# Mutational analysis of a nanobody designed against a DUF6957 family protein

The target is a DUF6957 family protein from the Pseudomonas aeruginosa group, or possibly one domain of it.

Target sequence: MEITIVNSKGLSSVDEALKYCEEQSFTKPFCVVQDWQVFEDKNQDIRNDKDIQPYALHARKILYESSSGGGRQTRTIAGVYLVSGPNPFTFETKDTVYILVGAGEIFYFS

Starting nanobody, numbered sequentially rather than by an antibody scheme: QVQLVESGGGLVQVGGSLRLSCVVSGSVGIIFYIGWYRQAPGKRREMVADIDILGSADYAGSVKGRFTISRDNAKKTSYLQMNNVKPEDTGVYYCRLFTFGVYWGQGTQVTVSS

Backbone model:
């Protein structure tokens, strides 16, 4: 097993993330997170669902949750898959759109 | 079928030490994180410590400097060394896995007495 770690960045601030979310008019709840890691394992067998990719997101901080209407919370997010392909700062699961803020890491397992 | 078994809980005196273990068995892929969480009666479950696959650990402020998390990837085991325990450390301690899912153990009781 080989692990490749790539440094990455999301949006610059929670305010930038909220502006983006307002412009997108998501139908799902959204959540702005910080201190994040993305894990990709191409050996995970989820290929039968084109809308799900072998990604998982871990984040230590929630800066904003649309379901609660704001306020800062700290918690760990784990065990999510992308429903659609990622863009540089968006990580979408079946239930929630996560907006990535600040520096993060992407772990590629091969 | 994935199983998590915590052990090592029990009664410990204030200022004492205790070591918890979490053993993972069954078919689980890459374990990205192993964490320890605790819940006192009437409170929400809170993170105590976690450790990633590279051995990088993080701690809640209330336990930093007193608790040490470690993992043995070959044995699929995590340890939580609890030193200088305080009454507020009393609670049920749960092991948690993050892989392409989240798995919890059954919990082990830690009771700190004077």
């Amino acid at each position: 097993m080989e692990i490749t770690i790539v440094n990455s960045k999301g949006l610059s601030s929670v305010d930038e993330a909220l502006k983006y979310c307002e412009e997108q008019s998501f139908t799902k709840p959204f959540c702005v997170v910080q201190d994040w890691q993305v894990f990709e394992d191409k050996n995970q067998d989820i290929r039968n669902d084109k809308d799900i990719q072998p990604y998982a997101l871990h984040a230590r901080k929630i800066l904003y949750e649309s379901s609660s209407g704001g306020g800062r919370q700290t918690r760990t997010i784990a065990g999510v898959y992308l429903v659609s392909g990622p863009n540089p700062f968006t990580f979408e699961t079946k239930d929630t759109v996560y907006i990535l803020v600040g520096a993060g890491e992407i772990f590629y397992f091969s | 079928q994935v199983q998590l078994v915590e052990s090592g809980g029990g009664l410990v005196q204030v200022g004492g030490s205790l070591r918890l273990s979490c053993v993972v068995s069954g078919s689980v892929g890459i374990i990205f994180y192993i964490g320890w969480y605790r819940q006192a009666p009437g409170k929400r479950r809170e993170m105590v410590a976690d450790i990633d696959i590279l051995g990088s650990a993080d701690y809640a402020g209330s336990v930093k400097g007193r608790f040490t998390i470690s993992r043995d990837n070959a044995k699929k085991t995590s340890y939580l060394q609890m030193n200088n325990v305080k009454p507020e450390d009393t609670g049920v301690y749960y092991c948690r896995l993050f892989t392409f899912g989240v798995y919890w153990g059954q919990g082990t009781q830690v009771t700190v007495s004077s």

All structures and effects on binding described here are computed, not measured.

(1) In this model, F32W appears to leave the nanobody far worse at binding the target. In the starting design, which serves as the current lead, F32 of CDR1 rests against target F39 and F109. The tryptophan variant cannot be placed with confidence, which suggests that its double ring is too bulky for this hydrophobic patch.

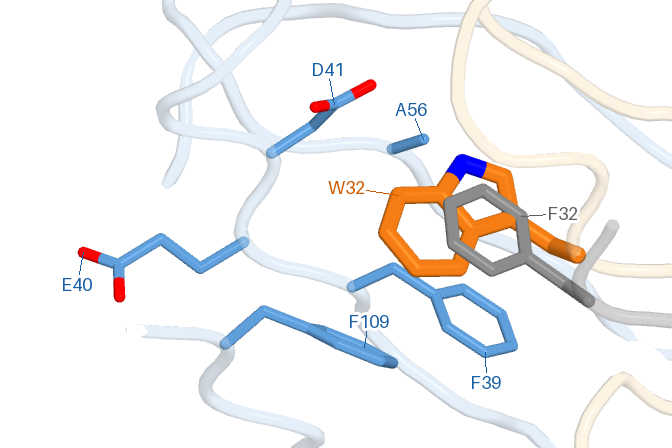
F32W near target F39 and F109, with the old side chain in gray, the new one in orange and target residues in blue. Only one of the repeated predictions is pictured each time, with dashes for its possible hydrogen bonds; the text goes by what most predictions agree on, which may be fewer bonds.

(2) For F100K, the model expects binding to fall sharply. F100 in CDR3 lies against target D41, Q44, P54, Y55 and A56, whereas the lysine design has no reliable binding mode. Although lysine could in principle pair with target D41, a flexible, charged chain seems a poor substitute for the ring's broad packing surface.

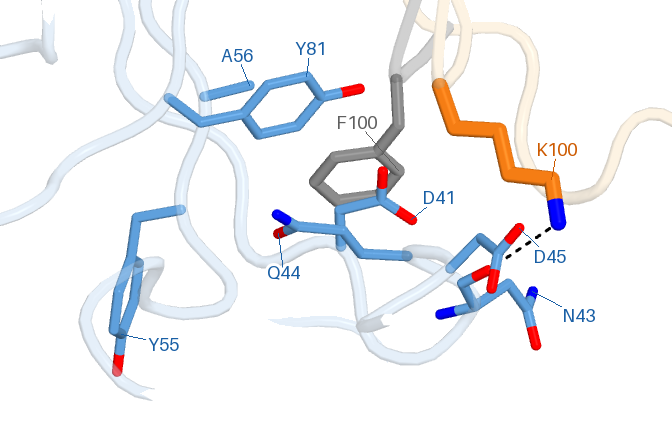
F100K with target D41, Q44, Y55 and A56.

(3) The F98L variant's predicted grip on the target is no tighter or looser than before. F98 in CDR3 touches target F39, A56, L57, H58 and A78, of which leucine keeps only F39 and H58. New contacts elsewhere may compensate: binder Y33 and D50 hydrogen-bond to target R60 and H58, respectively, and binder L54 reaches target I5. The mutation is not kept.

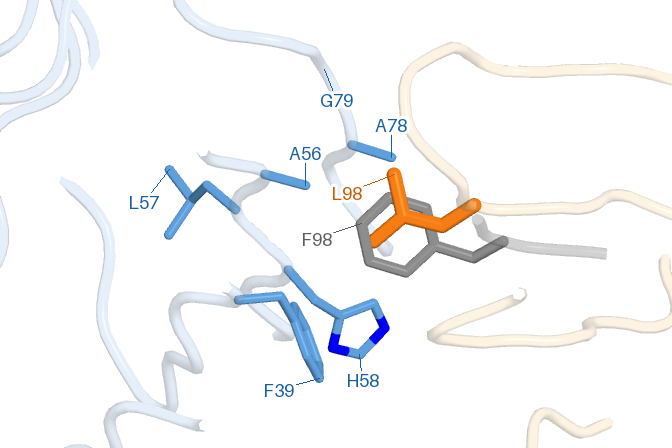
F98L with target F39, A56, L57, H58 and A78.

(4) D50E is predicted to be binding-neutral. The longer acidic side chain in CDR2 preserves the salt bridge to target R60 and adds a hydrogen bond to target H58, while binder Y33 gains one to R60. These bonds bring no evident benefit, perhaps because polar groups must give up water to form them, and the current lead stands.

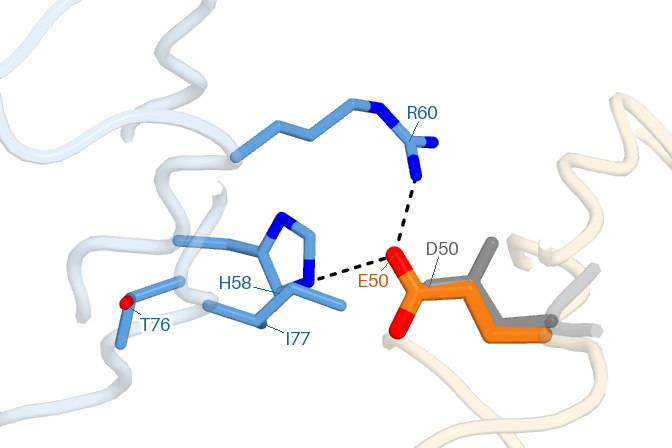
D50E with target H58 and R60.

(5) In silico, the F98V variant's affinity declines relative to the current lead. Valine maintains none of the ring's contacts, including those with target A56, L57 and H58, and the nanobody shifts on the target. Since leucine is tolerated here, the short, beta-branched valine probably lacks the necessary reach.

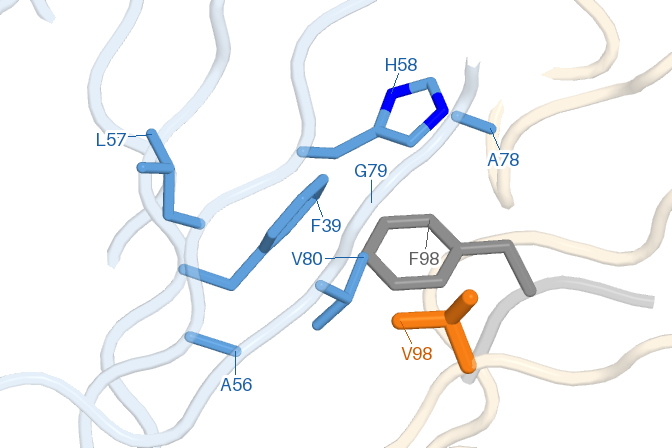
F98V with target F39, A56, L57 and H58.

(6) F98Y appears, in this model, to make the nanobody a poorer binder. Tyrosine adds only a hydroxyl to the ring that packs against target F39 and H58, yet the complex becomes uncertain. Taken with leucine and valine, this suggests that the site prefers a side chain that is both long enough and wholly nonpolar.

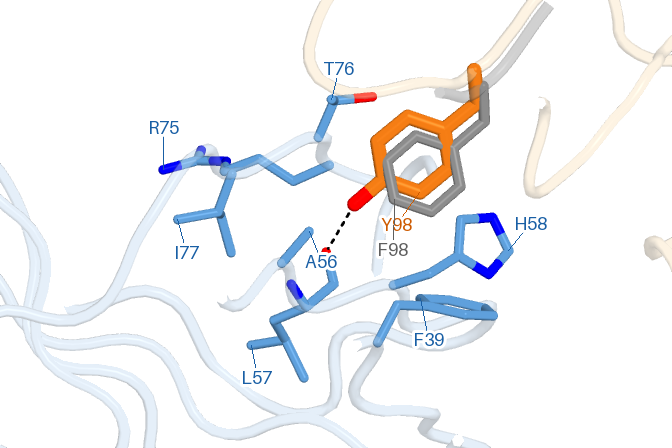
F98Y with target F39, A56, L57 and H58.

(7) With G101P, the model expects binding to fall. G101 in CDR3 only grazes target G79; proline makes no lasting contact, and the nanobody docks differently. With so little direct contact to lose, the likelier cause is the backbone, which proline constrains immediately beside binder F100.

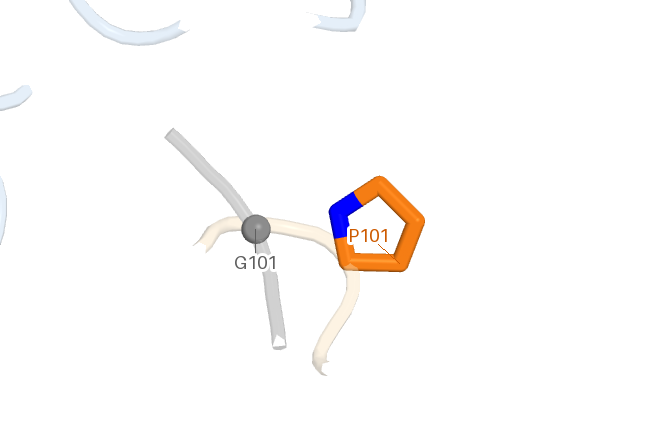
G101P, with the old binder superimposed on the new pose.

(8) The modelled grip of the T99S variant is about as tight as before. T99 in CDR3 brushes target A56 and G79, and serine, one methyl group smaller, loses even that. Elsewhere, binder I53 and R96 pick up target I3 and T76, respectively. The threonine seems to contribute little, and the current lead is unchanged.

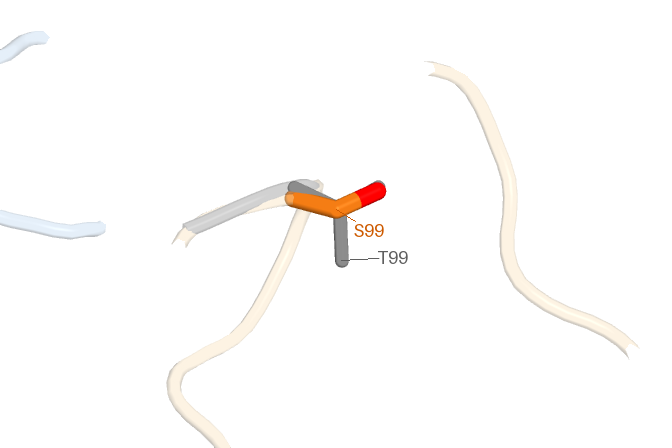
T99S, with no target residue near enough to be drawn.

(9) L54Y is a large predicted loss for binding. L54 in CDR2 sits against target F107, but with tyrosine the model finds no convincing arrangement of the two proteins. An aromatic neighbor does not guarantee useful stacking, and the longer, more rigid side chain may simply not fit.

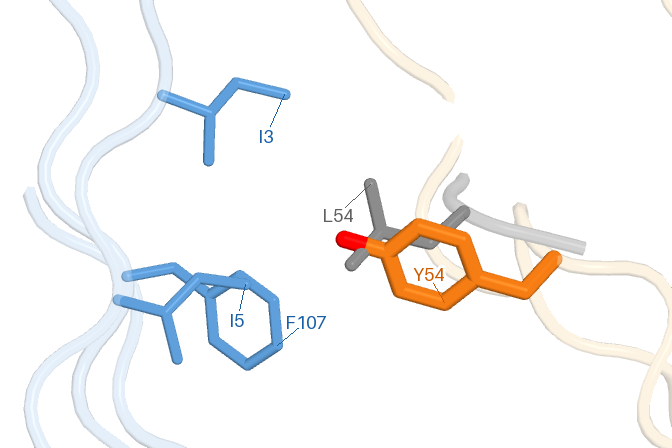
L54Y with target I3, I5 and F107.

(10) The computed affinity of the F32D variant drops far below that of the current lead. Packing against target F39 and F109 gives way to an ill-defined complex. Burying a carboxylate against two nonpolar rings is presumably costly, since they cannot replace the water it sheds.

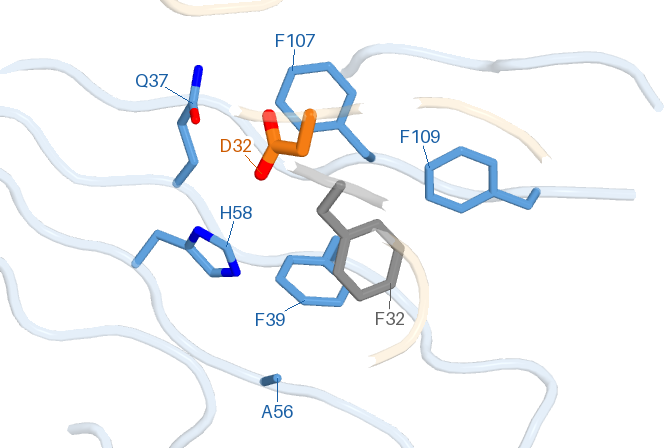
F32D with target F39, A56 and F109.

(11) In this model, F32P appears to leave the nanobody much less able to bind. The design has no dependable placement, so its contacts cannot be read. Proline probably fails to cover target F39 and F109 as phenylalanine does, and it may also distort CDR1.

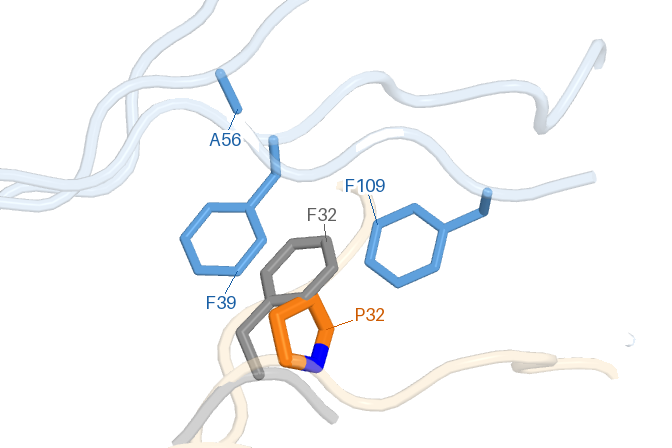
F32P with target F39, A56 and F109.

(12) For D50P, the model expects binding to hold. Proline gives up the salt bridge to target R60 and forms no stable contact of its own, while binder I53 gains target I3. The bridge thus looks dispensable, possibly because binder D58 also pairs with R60 in the current lead. The mutation is not carried forward.

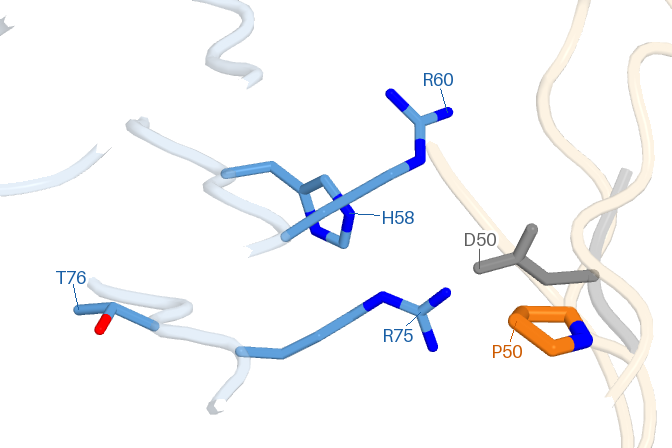
D50P with target H58 and R60.

(13) The G29R variant's predicted grip on the target is tighter than before. G29 in CDR1 has no persistent contact, whereas arginine forms a salt bridge with target D41 and packs against N43. The gain plausibly comes from reaching an acidic loop with a long, positive side chain while sacrificing no existing contact. This design becomes the current lead.

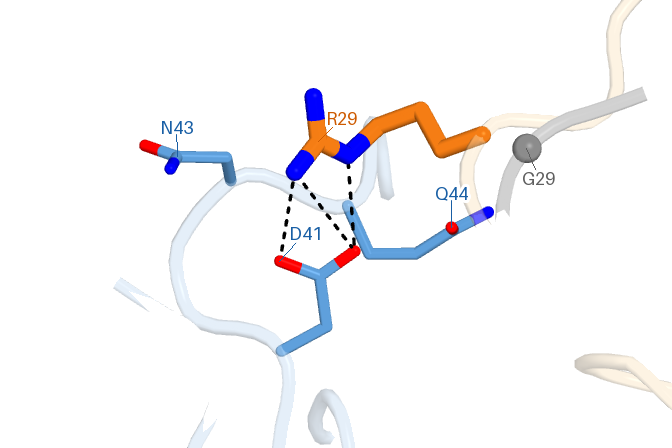
G29R with target D41, N43 and Q44.

(14) F100Y, added to G29R, is a modelled loss for binding. Tyrosine keeps most of the phenylalanine's packing, exchanges target A56 for V80, and hydrogen-bonds to the backbone of target D41 and P54. The contacts alone do not explain the loss, though burying the hydroxyl may cost more than these bonds return.

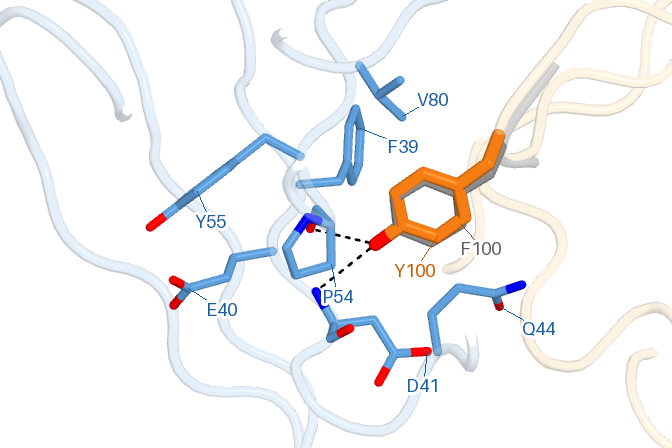
F100Y with target D41, Q44, P54, Y55 and V80.

(15) In silico, the F32L variant's affinity improves over the current lead. There, F32 touches target F39, A56 and F109, and leucine retains both aromatic partners. Binder Y33 loses target F39, while binder F100 gains F39 and E40. Unlike tryptophan, aspartate or proline, leucine may cover the patch while leaving F100 room to settle. The new current lead carries G29R and F32L.

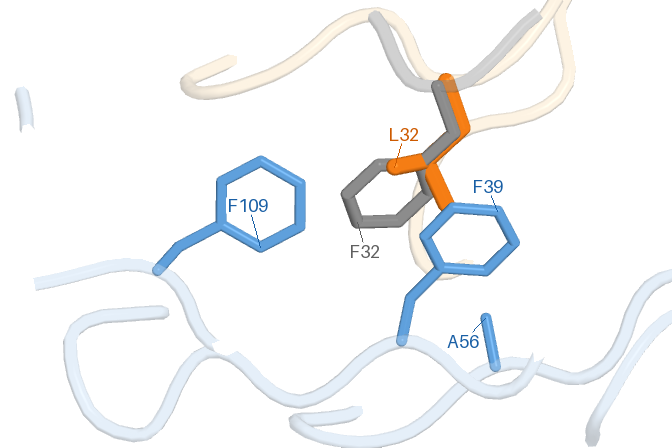
F32L with target F39, A56 and F109.

(16) In this model, V102L appears to leave the nanobody no better or worse at binding. V102 in CDR3 has no consistent target contact in the current lead, and leucine only skims target A78, while binder F98 gains target G79. The position seems peripheral, and valine stays.

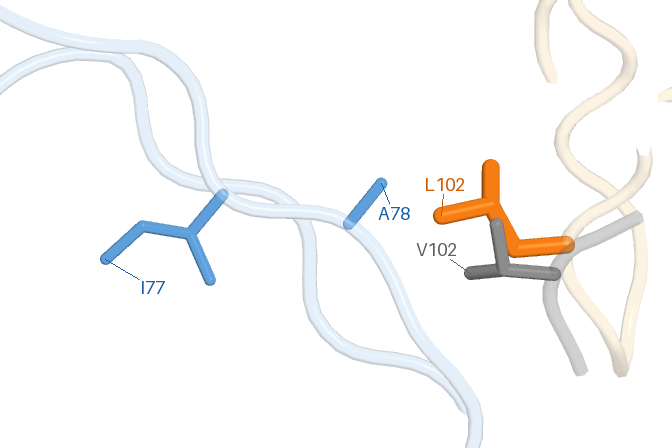
V102L with target I77 and A78.

(17) For F100Y, now combined with G29R and F32L, the model expects binding to fall. Tyrosine hydrogen-bonds to the backbone of target F39 and D41 and touches V80. However, it loses packing against target E40, Q53 and F109, along with a main-chain hydrogen bond to Q53. A loss in both backgrounds suggests that the hydroxyl disturbs how the ring sits.

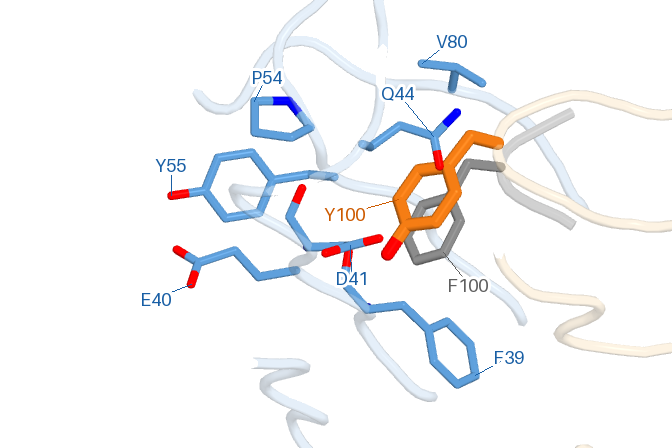
F100Y with target F39, E40, D41 and V80.

(18) The S56R variant's computed grip is neither tighter nor looser than before. S56 in CDR2 makes no sustained contact, whereas arginine forms a salt bridge with target E105, and binder F98 and V102 both gain target A78. The contacts do not explain why this bridge brings no benefit when that of binder R29 seems to. The mutation is not adopted.

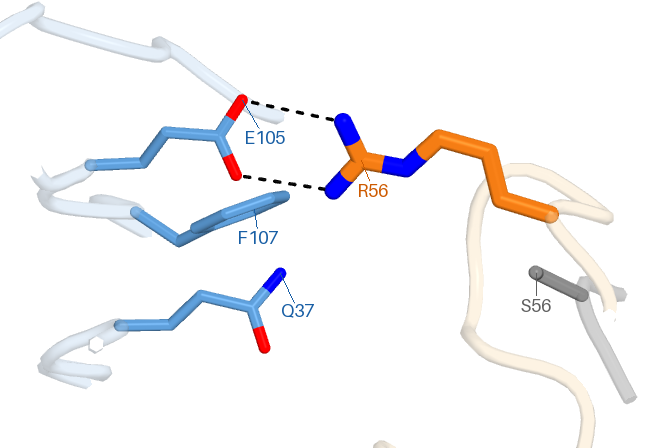
S56R with target Q37, E105 and F107.

The best design overall carries G29R and F32L. It is predicted to bind far better than the starting nanobody, although its interface is modelled with only moderate confidence.

Final sequence: QVQLVESGGGLVQVGGSLRLSCVVSGSVRIILYIGWYRQAPGKRREMVADIDILGSADYAGSVKGRFTISRDNAKKTSYLQMNNVKPEDTGVYYCRLFTFGVYWGQGTQVTVSS

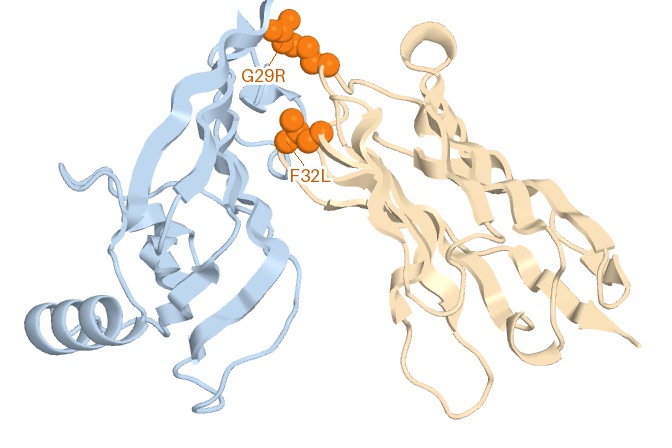
The final complex, with the target in pale blue, the binder in pale orange and the mutated side chains R29 and L32 as orange spheres.

The predictions favor a binder that covers the surface around target F39, A56 and F109 with well-fitted nonpolar side chains. Among the residues tried, binder position 100 does best with phenylalanine and position 32 with leucine, while position 98 accepts either. Binder position 54, against target I5 and F107, prefers leucine to tyrosine. Beside this hydrophobic center, arginine is favored at binder position 29, where it pairs with target D41.

Other binder residues support the modelled interface but remain untested: I30 and I53 pack against target F109, Y33 hydrogen-bonds to target Q37 and H58, and D58 pairs with target R60. The mutations tried at binder positions 50, 56, 99 and 102 make little difference.

The predictions disfavor tryptophan, aspartate or proline at binder position 32, tyrosine at 54, 98 or 100, valine at 98, lysine at 100 and proline at 101. Extra hydrogen bonds and salt bridges are not sufficient in themselves, and they seem most worth trying where they leave the nonpolar packing intact.